# Fitting a nanobody to a DUF4326 protein

How can a binder cover a greasy surface while also satisfying the charges and backbone groups around it? That is the problem posed by this site on the DUF4326 domain-containing protein from Xylanimonas protaetiae. Its helices present small hydrophobic side chains beside arginines, while its loops mix proline, glycine and acidic residues.

Target sequence: MPTDVGYVDASAPQRIQLRRTRGWRKPEGAIKVDRTTVWGNPFKVGAVAPAANWPESDPRFSRDGNHTVADAEEAVDLFREMVRRGGWYLCRSYGKPDGQILTVGPMWQPWEPAARLAGHDLACWCPLPEPGEPDHCHAAVLLAIANGGAS

Starting nanobody (VHH): QVQLQESGGGLVQAGGSLRLSCAASERISSFYAMGWFRQGPGKEREFAAAILLIIDITYYADSVKGRFTISRDNDKNTVYLQMNSLKPDDTAVYYCAAIGLRSYGPVTRLSSYNYWGQGTQVTVSS

Modelled complex:
């Protein structure tokens, strides 16, 4: 029986890091979930987005203001919030900081991660976390909602 | 080493309530999921309830839906099982279990769980 916090069950679906190294190939059956796909995280580190994407209880929330995504942890937190809301998020029209706030999404229906991603490894460019540390990649959220309820 | 400690078991009359607690030695945000399994006399261990800690989605066995509620308190590193409308068939040893981060398996499946408590007895008298 595993006892340390870093244990990983290799028989469960995994998060794969995409590589550009010579000879590396994405494993057969793994699905890309980067920004070239409908599964991508719309919250990019360094990008400005409406601060109303945070929950009203979050100190980063602002009804009419903006928030610059500080790091991968914030990016995945915003993705998780978007998923909790049914896949909708807020952006600025034409990408301008003073543009009209627009509602966007969903890019996929709530049942689609289970139907289309369950049982598959998911691949993204994000660095893999150290053993026992959270994965700050939106692929981890997708893996959870795709596989958690499977039979 | 991850350790899980159940408490709150005991004897209760049918129709009564109990709340089980499972305290973890690690922050529960360090787990993908936590859940409760139970083993009645002469029966195999079966799924009762689970929570996907990454996104707070809950799952229940059909036999306990509407009567049991799983919840978490991150500040106390604890997951709870509120058991209402208890029946004699709910008599079992209740085990807390957890799935480590990055082991993205089904939360209803016993084999998905990496860490287990020692169990707490719940006895429901008729």
């Amino acid at each position: 029986m595993p006892t340390d916090v870093g244990y990983v069950d290799a028989s469960a679906p995994q998060r794969i890091q995409l590589r550009r190294t010579r000879g590396w190939r994405k494993p057969e059956g793994a699905i890309k979930v980067d920004r070239t796909t409908v599964w991508g995280n719309p919250f990019k580190v360094g990008a400005v987005a409406p601060a109303a994407n945070w929950p009203e209880s979050d100190p980063r929330f602002s009804r009419d203001g903006n928030h610059t995504v500080a790091d991968a942890e914030e990016a995945v937190d915003l993705f998780r919030e978007m998923v909790r809301r049914g896949g909708w998020y807020l952006c600025r029209s034409y990408g301008k900081p003073d543009g009209q706030i627009l509602t966007v999404g969903p890019m996929w229906q709530p049942w689609e991660p289970a139907a289309r991603l369950a049982g598959h490894d998911l691949a993204c460019w994000c660095p893999l976390p150290e053993p026992g540390e959270p994965d700050h990649c939106h692929a981890a959220v997708l893996l959870a909602i795709a596989n958690g309820g499977a039979s | 080493q991850v350790q899980l400690q159940e408490s709150g078991g005991g004897l209760v009359q049918a129709g009564g309530s109990l709340r089980l607690s499972c305290a973890a030695s690690e922050r529960i945000s360090s787990f993908y999921a936590m859940g409760w399994f139970r083993q009645g006399p002469g029966k195999e261990r079966e799924f009762a309830a689970a929570i996907l800690l990454i996104i707070d989605i809950t799952y229940y066995a059909d036999s306990v839906k509407g009567r049991f509620t799983i919840s978490r308190d991150n500040d106390k590193n604890t997951v709870y099982l509120q058991m209402n409308s208890l029946k004699p068939d709910d008599t079992a040893v209740y085990y807390c279990a957890a799935i480590g981060l990055r082991s993205y398996g089904p939360v209803t499946r016993l084999s998905s769980y990496n860490y287990w408590g020692q169990g707490t007895q719940v006895t429901v008298s008729s």

Residues are numbered sequentially along each chain, not by an antibody scheme. All structures and binding changes here are computational predictions, not observations. Each variant alters the nanobody and is compared with the baseline, the best design so far.

## 1. Ile54Lys and Leu101Arg

What happens when Ile54Lys in CDR2 is combined with Leu101Arg in CDR3?

Prediction: Binding is greatly reduced, and the baseline stays. Ile54 rests on the target's Val141 and Ala144, and its backbone hydrogen-bonds to the target's Arg80. Leu101 lies against target residues Glu133 and Pro134. The variant has no reliable pose. Putting charges into two nonpolar contacts may be costly, but their effects cannot be separated.

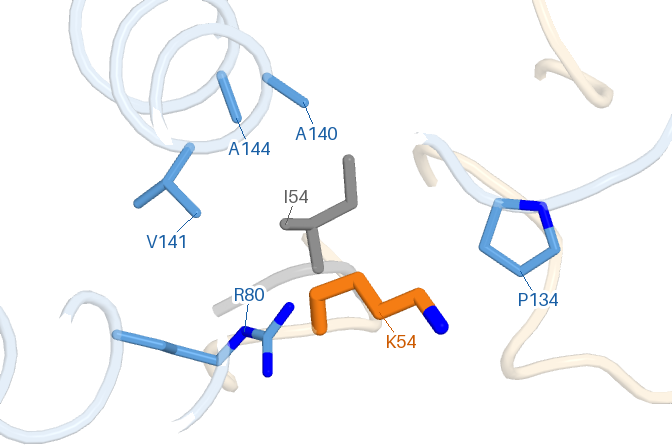
Ile54Lys overlaid on the baseline pose near target Arg80, Val141 and Ala144, with the old side chain gray, the new one orange and target residues blue. Dashes in these pictures mark polar contacts in a single prediction; the text follows the consensus of the predictions, so the two can differ.

## 2. Ile54Trp

How does the larger but still hydrophobic Ile54Trp fare?

Prediction: This variant comes out far behind. Trp54 keeps the backbone hydrogen bond and lies against the target's Arg80, Ala140 and Val141, but leaves Ala144. The binder's Leu52 also loses that alanine, and its Asp56 loses a salt bridge to target Arg84. Despite new CDR3 contacts, the broad ring probably keeps CDR2 from sitting closely on the helices.

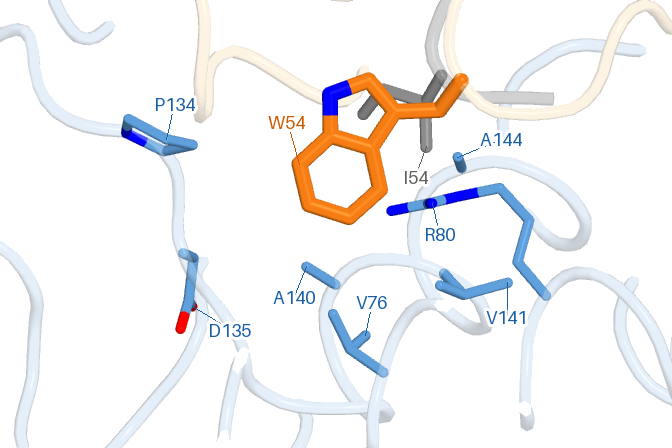
Ile54Trp with target Arg80, Ala140, Val141 and Ala144.

## 3. Ser103Tyr

What does an aromatic ring in CDR3, Ser103Tyr, do?

Prediction: Binding is essentially unchanged, so serine stays. Ser103 hydrogen-bonds to the backbone of target Asp9. Tyrosine gives up that bond and spreads over the target's Val8, Ala10, Ala12 and Gln14. Elsewhere, binder Ser30 gains contacts, while binder Val2 loses its hold on target Thr3 and Val5. The gains and losses appear to cancel.

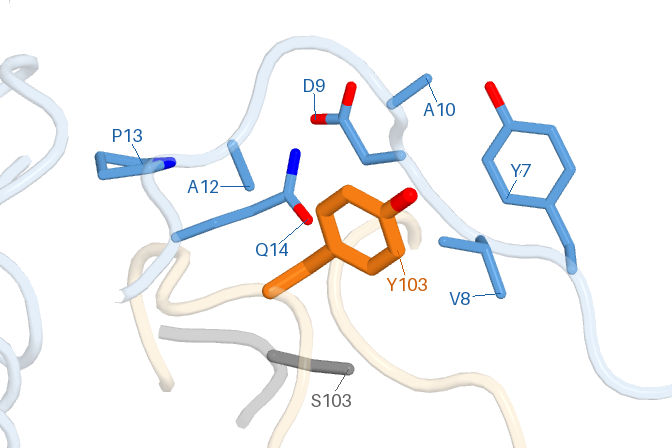
Ser103Tyr with target Val8, Asp9, Ala10, Ala12 and Gln14.

## 4. Tyr104Ser and Ser111Leu

What follows from pairing Tyr104Ser with Ser111Leu in CDR3?

Prediction: The pair is strongly deleterious. Tyr104 sits against Ala140 and Leu143 on a target helix, whereas Ser111 only grazes target Asp9. The model finds no convincing pose for the variant. Losing the ring's hydrophobic surface is a plausible cause, though the leucine could also contribute.

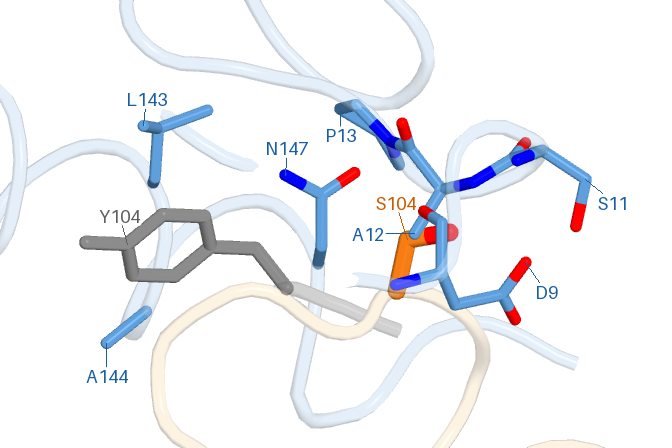
Tyr104Ser overlaid on the baseline pose near target Pro13, Leu143 and Asn147.

## 5. Tyr59Arg

How does CDR2 respond to Tyr59Arg?

Prediction: The change diminishes binding. Tyr59 covers the target's Gly148 and Gly149 and hydrogen-bonds to the Gly149 backbone. Arginine only brushes them, and the pose shifts: binder Arg27 gains a salt bridge to target Glu133, but binder Val2 and Leu52 lose contacts. Glycines leave their backbone exposed, and a flat ring probably covers it better than a flexible, charged chain.

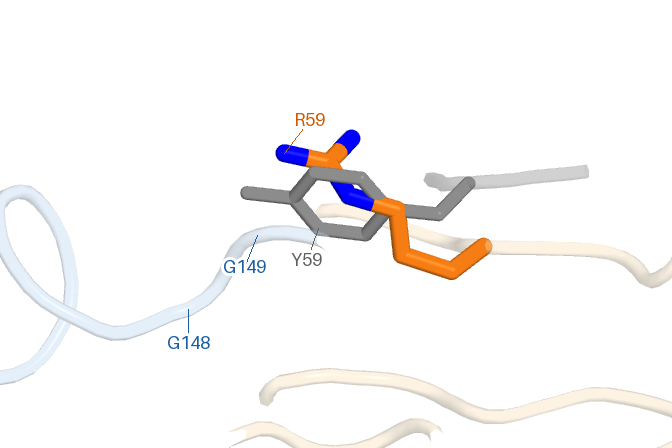
Tyr59Arg with target Gly148 and Gly149.

## 6. Tyr104Trp

What if one aromatic replaces another, in Tyr104Trp?

Prediction: The variant is much less likely to bind. Tyrosine's contacts with target Ala140 and Leu143 give way to a complex the model cannot place with confidence. Aromatic character alone seems insufficient, and the larger ring system may not fit.

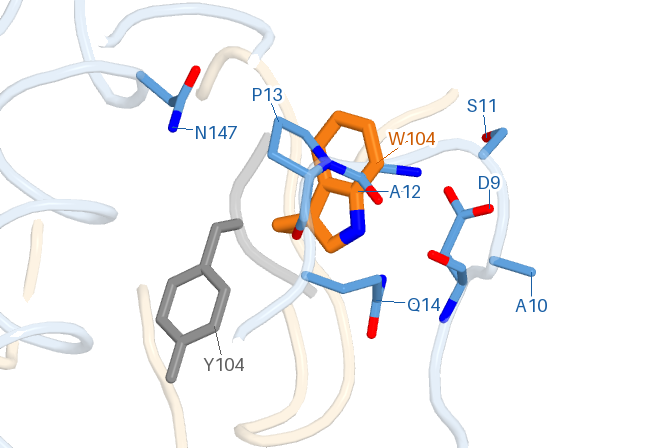
Tyr104Trp overlaid on the baseline pose near target Ala12, Pro13 and Asn147.

## 7. Tyr104Asn

And what of a small polar amide there, Tyr104Asn?

Prediction: Binding is sharply reduced, again without a dependable pose. Asparagine can form hydrogen bonds, as tyrosine can, but it offers little nonpolar surface for the target's Ala140 and Leu143. Polarity apparently cannot stand in for the ring.

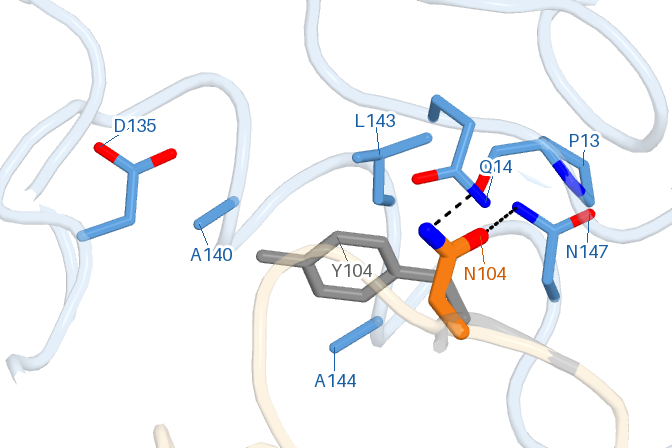
Tyr104Asn with target Ala140, Leu143 and Asn147.

## 8. Ser112Thr

What difference does one added methyl group make, in the CDR3 change Ser112Thr?

Prediction: Binding is improved, and this variant becomes the baseline. Neither serine nor threonine touches the target consistently, so the contacts do not explain the gain. The branched side chain might influence the loop's shape, but that is conjecture.

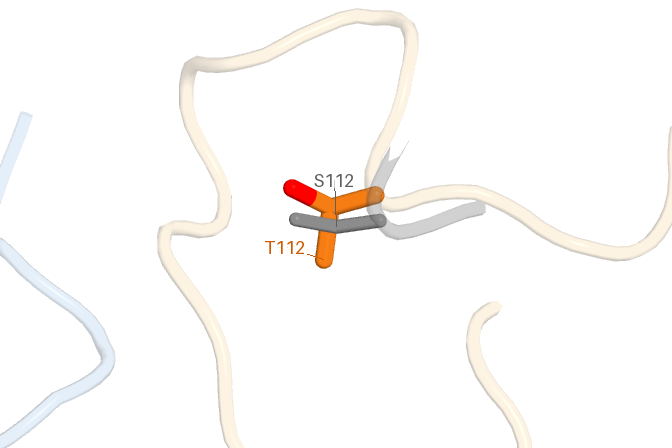
Ser112Thr, with no target residue near enough to be drawn.

## 9. Ser103Phe

With Thr112 in place, how does Ser103Phe do?

Prediction: It comes out behind. Phenylalanine trades serine's hydrogen bond to the target's Asp9 backbone for contact with Val8. The binder's Val2 loses target Thr3 and Val5, and its Asn114 loses target Tyr7. Tyrosine also gave up the Asp9 bond but touched more of this loop, which may explain why it broke even, albeit on a different baseline.

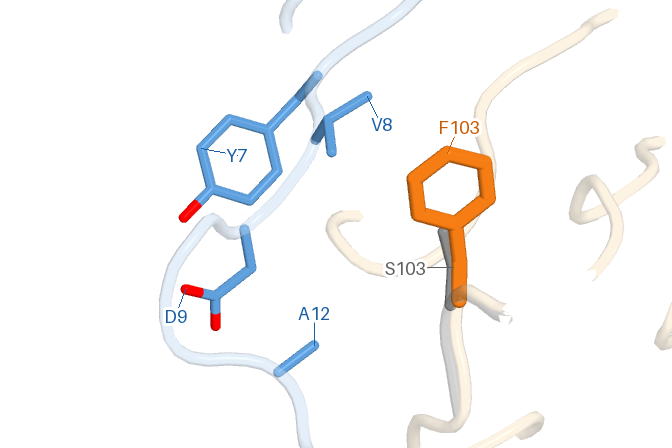
Ser103Phe with target Tyr7, Val8, Asp9 and Ala12.

## 10. Pro106Ile

What is the effect of Pro106Ile in CDR3?

Prediction: The change greatly diminishes binding. Both residues rest on target Ala150. Binder Tyr59 gains contacts with target Gly148 and Gly149, while binder Ile55 loses a backbone hydrogen bond to target Arg84. These differences hardly explain so large a drop. Proline restricts the backbone, so it may hold CDR3 in a useful shape.

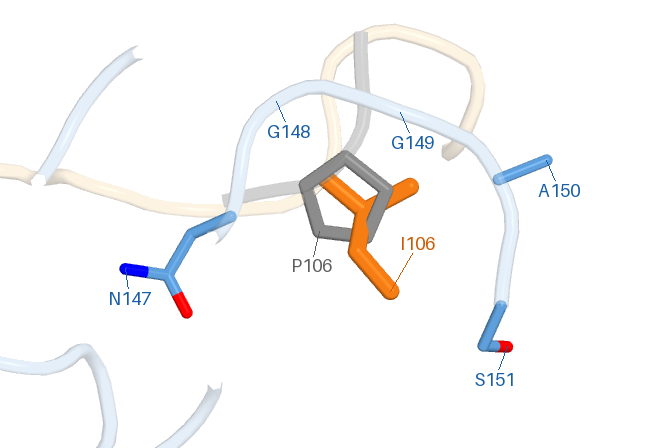
Pro106Ile with target Gly148, Gly149, Ala150 and Ser151.

## 11. Arg102His

How does Arg102His play out in CDR3?

Prediction: The change is beneficial, and His102 joins the baseline. Arg102 touches target Pro129, hydrogen-bonds to the backbone of target Glu133, and uses its own backbone to bond to target Gln14. Histidine keeps the first two interactions, drops the third and adds contact with target Val8. Arginine shows no salt bridge despite the acidic residues nearby, so a compact polar ring may serve better than a long cation.

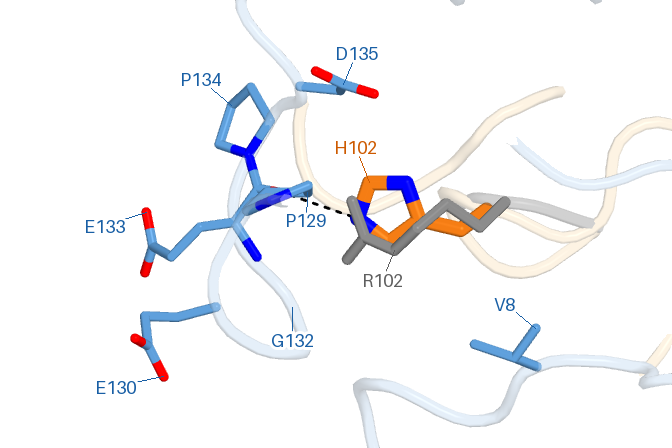
Arg102His with target Val8, Pro129, Glu133, Pro134 and Asp135.

## 12. Leu101Ser

Next door, what does Leu101Ser do?

Prediction: This variant is less likely to bind. Leucine leans on the target's Glu133 and Pro134, while serine only skims Gly132 and Glu133. Binder Ser30 picks up Pro134, but binder Gln1 and Val2 lose their contacts near the target's N-terminus. Position 101 seems to need enough nonpolar bulk to cover the proline.

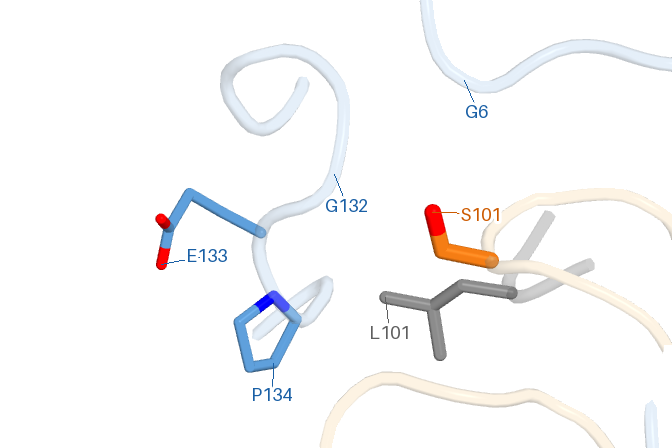
Leu101Ser with target Gly132, Glu133 and Pro134.

## 13. Tyr104Met

How does a flexible hydrophobic side chain perform, in Tyr104Met?

Prediction: Binding is heavily reduced, and no trustworthy pose emerges. Methionine is chemically compatible with the target's Ala140 and Leu143, which tyrosine contacts, yet it fares badly, as the polar residues and tryptophan did. Together, these results suggest that tyrosine's particular size and shape matter, perhaps along with its hydroxyl.

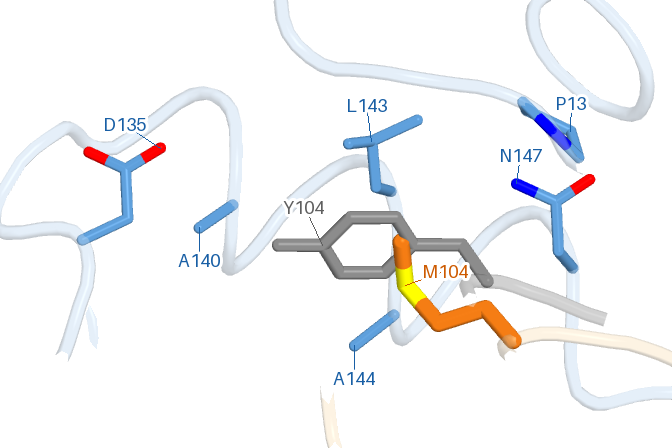
Tyr104Met with target Pro13, Ala140 and Leu143.

## 14. Ser103Asn and Gly105Val

What happens when Ser103Asn and Gly105Val flank the binder's Tyr104?

Prediction: The pair boosts binding, and both changes enter the baseline. Asn103 keeps serine's hydrogen bond to the target's Asp9 backbone, adds one to the Tyr7 backbone and touches Val8. Val105, like glycine, only grazes target Asn147 and Gly148, and now brushes Ala12 too. Binder Tyr32 loses its hydrogen bond to Gly148. The amide may suit the exposed backbone, and valine may stiffen CDR3, but neither can be credited alone.

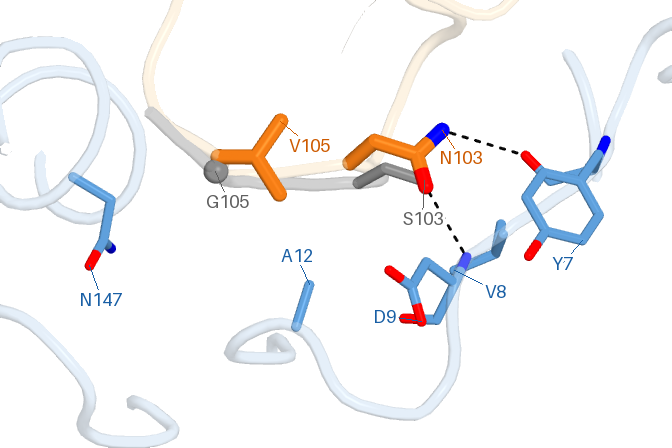
Ser103Asn and Gly105Val with target Tyr7, Val8, Asp9, Ala12 and Asn147.

## 15. Ile57Trp

What comes of enlarging a CDR2 side chain with Ile57Trp?

Prediction: The change is neutral and is not kept. Isoleucine scarcely reaches target Ile145, whereas tryptophan settles against it. The added hydrophobic contact brings no clear benefit, suggesting a tolerant position at the edge of the interface.

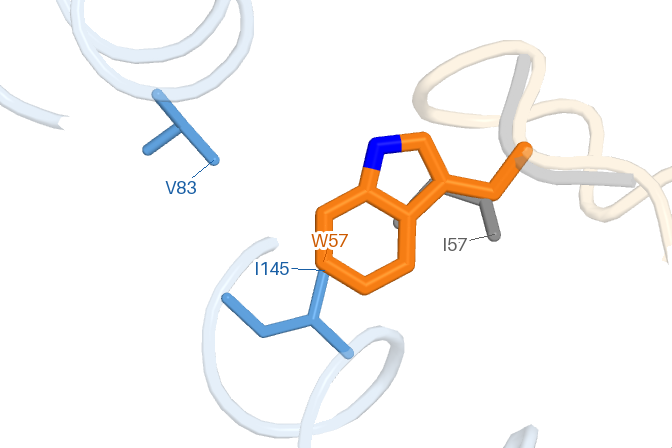
Ile57Trp with target Val83 and Ile145.

## 16. Ile57Leu and Asn114Leu

How does Ile57Leu in CDR2 fare alongside Asn114Leu in CDR3?

Prediction: Binding is about the same, and the baseline stands. Leu57 stays as marginal to target Ile145 as isoleucine is. Asn114 only brushes target Tyr7 in this baseline, while Leu114 lies against both Pro2 and Tyr7. Extra nonpolar contact again seems to add little, although the two changes could offset each other.

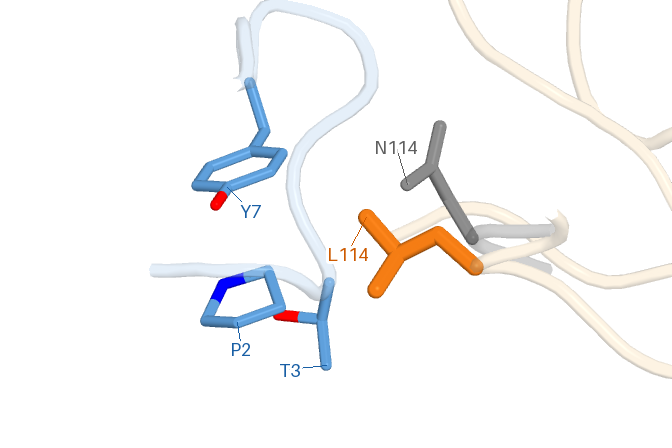
Asn114Leu with target Pro2, Thr3 and Tyr7.

## The resulting design

The best design is variant 14, carrying Arg102His, Ser103Asn, Gly105Val and Ser112Thr, all in CDR3. It is predicted to bind far better than the starting nanobody, and its interface is modelled with confidence.

Final sequence: QVQLQESGGGLVQAGGSLRLSCAASERISSFYAMGWFRQGPGKEREFAAAILLIIDITYYADSVKGRFTISRDNDKNTVYLQMNSLKPDDTAVYYCAAIGLHNYVPVTRLSTYNYWGQGTQVTVSS

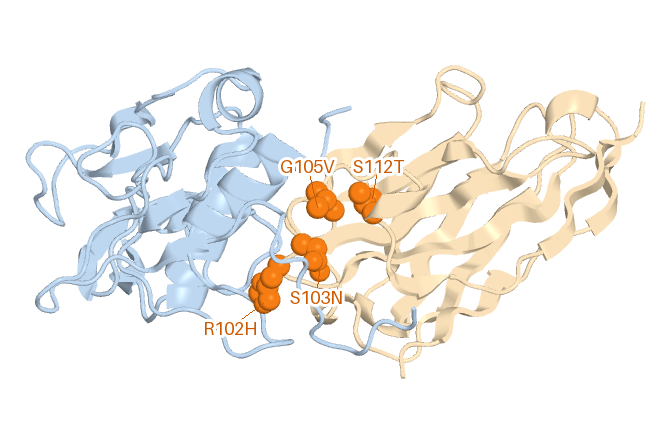
The whole final complex, with the target pale blue, the binder pale orange and side chains that differ from the start as orange spheres.

## What this target wants

On the target's helices, the predictions favor closely fitting hydrophobic side chains. The binder's Tyr104 covers Ala140 and Leu143, its Ile54 meets Val141, and its Tyr32 and Leu52 meet Ala144. Its Ile55 lies against Arg80, Val83 and Ile145.

On the target's loops, they favor nonpolar cover combined with hydrogen bonds to the backbone. Binder Leu101 and His102 engage the stretch from Pro129 to Asp135, and Asn103, introduced with Val105, bonds to the Tyr7 and Asp9 backbone. Binder Tyr59, Pro106, Val107 and Arg109 hold the target's C-terminal end, while Val2 and Tyr115 meet its N-terminal segment. Thr112 is favored without a steady contact.

The predictions argue against replacing the binder's Tyr104 or Pro106, enlarging Ile54 to tryptophan, or putting positive charges at 54 and 101 together. They also disfavor arginine at 59, serine at 101 and phenylalanine at 103. Added hydrophobic contact at 57 or 114 brings no clear predicted gain, so fit appears to matter more here than sheer contact area.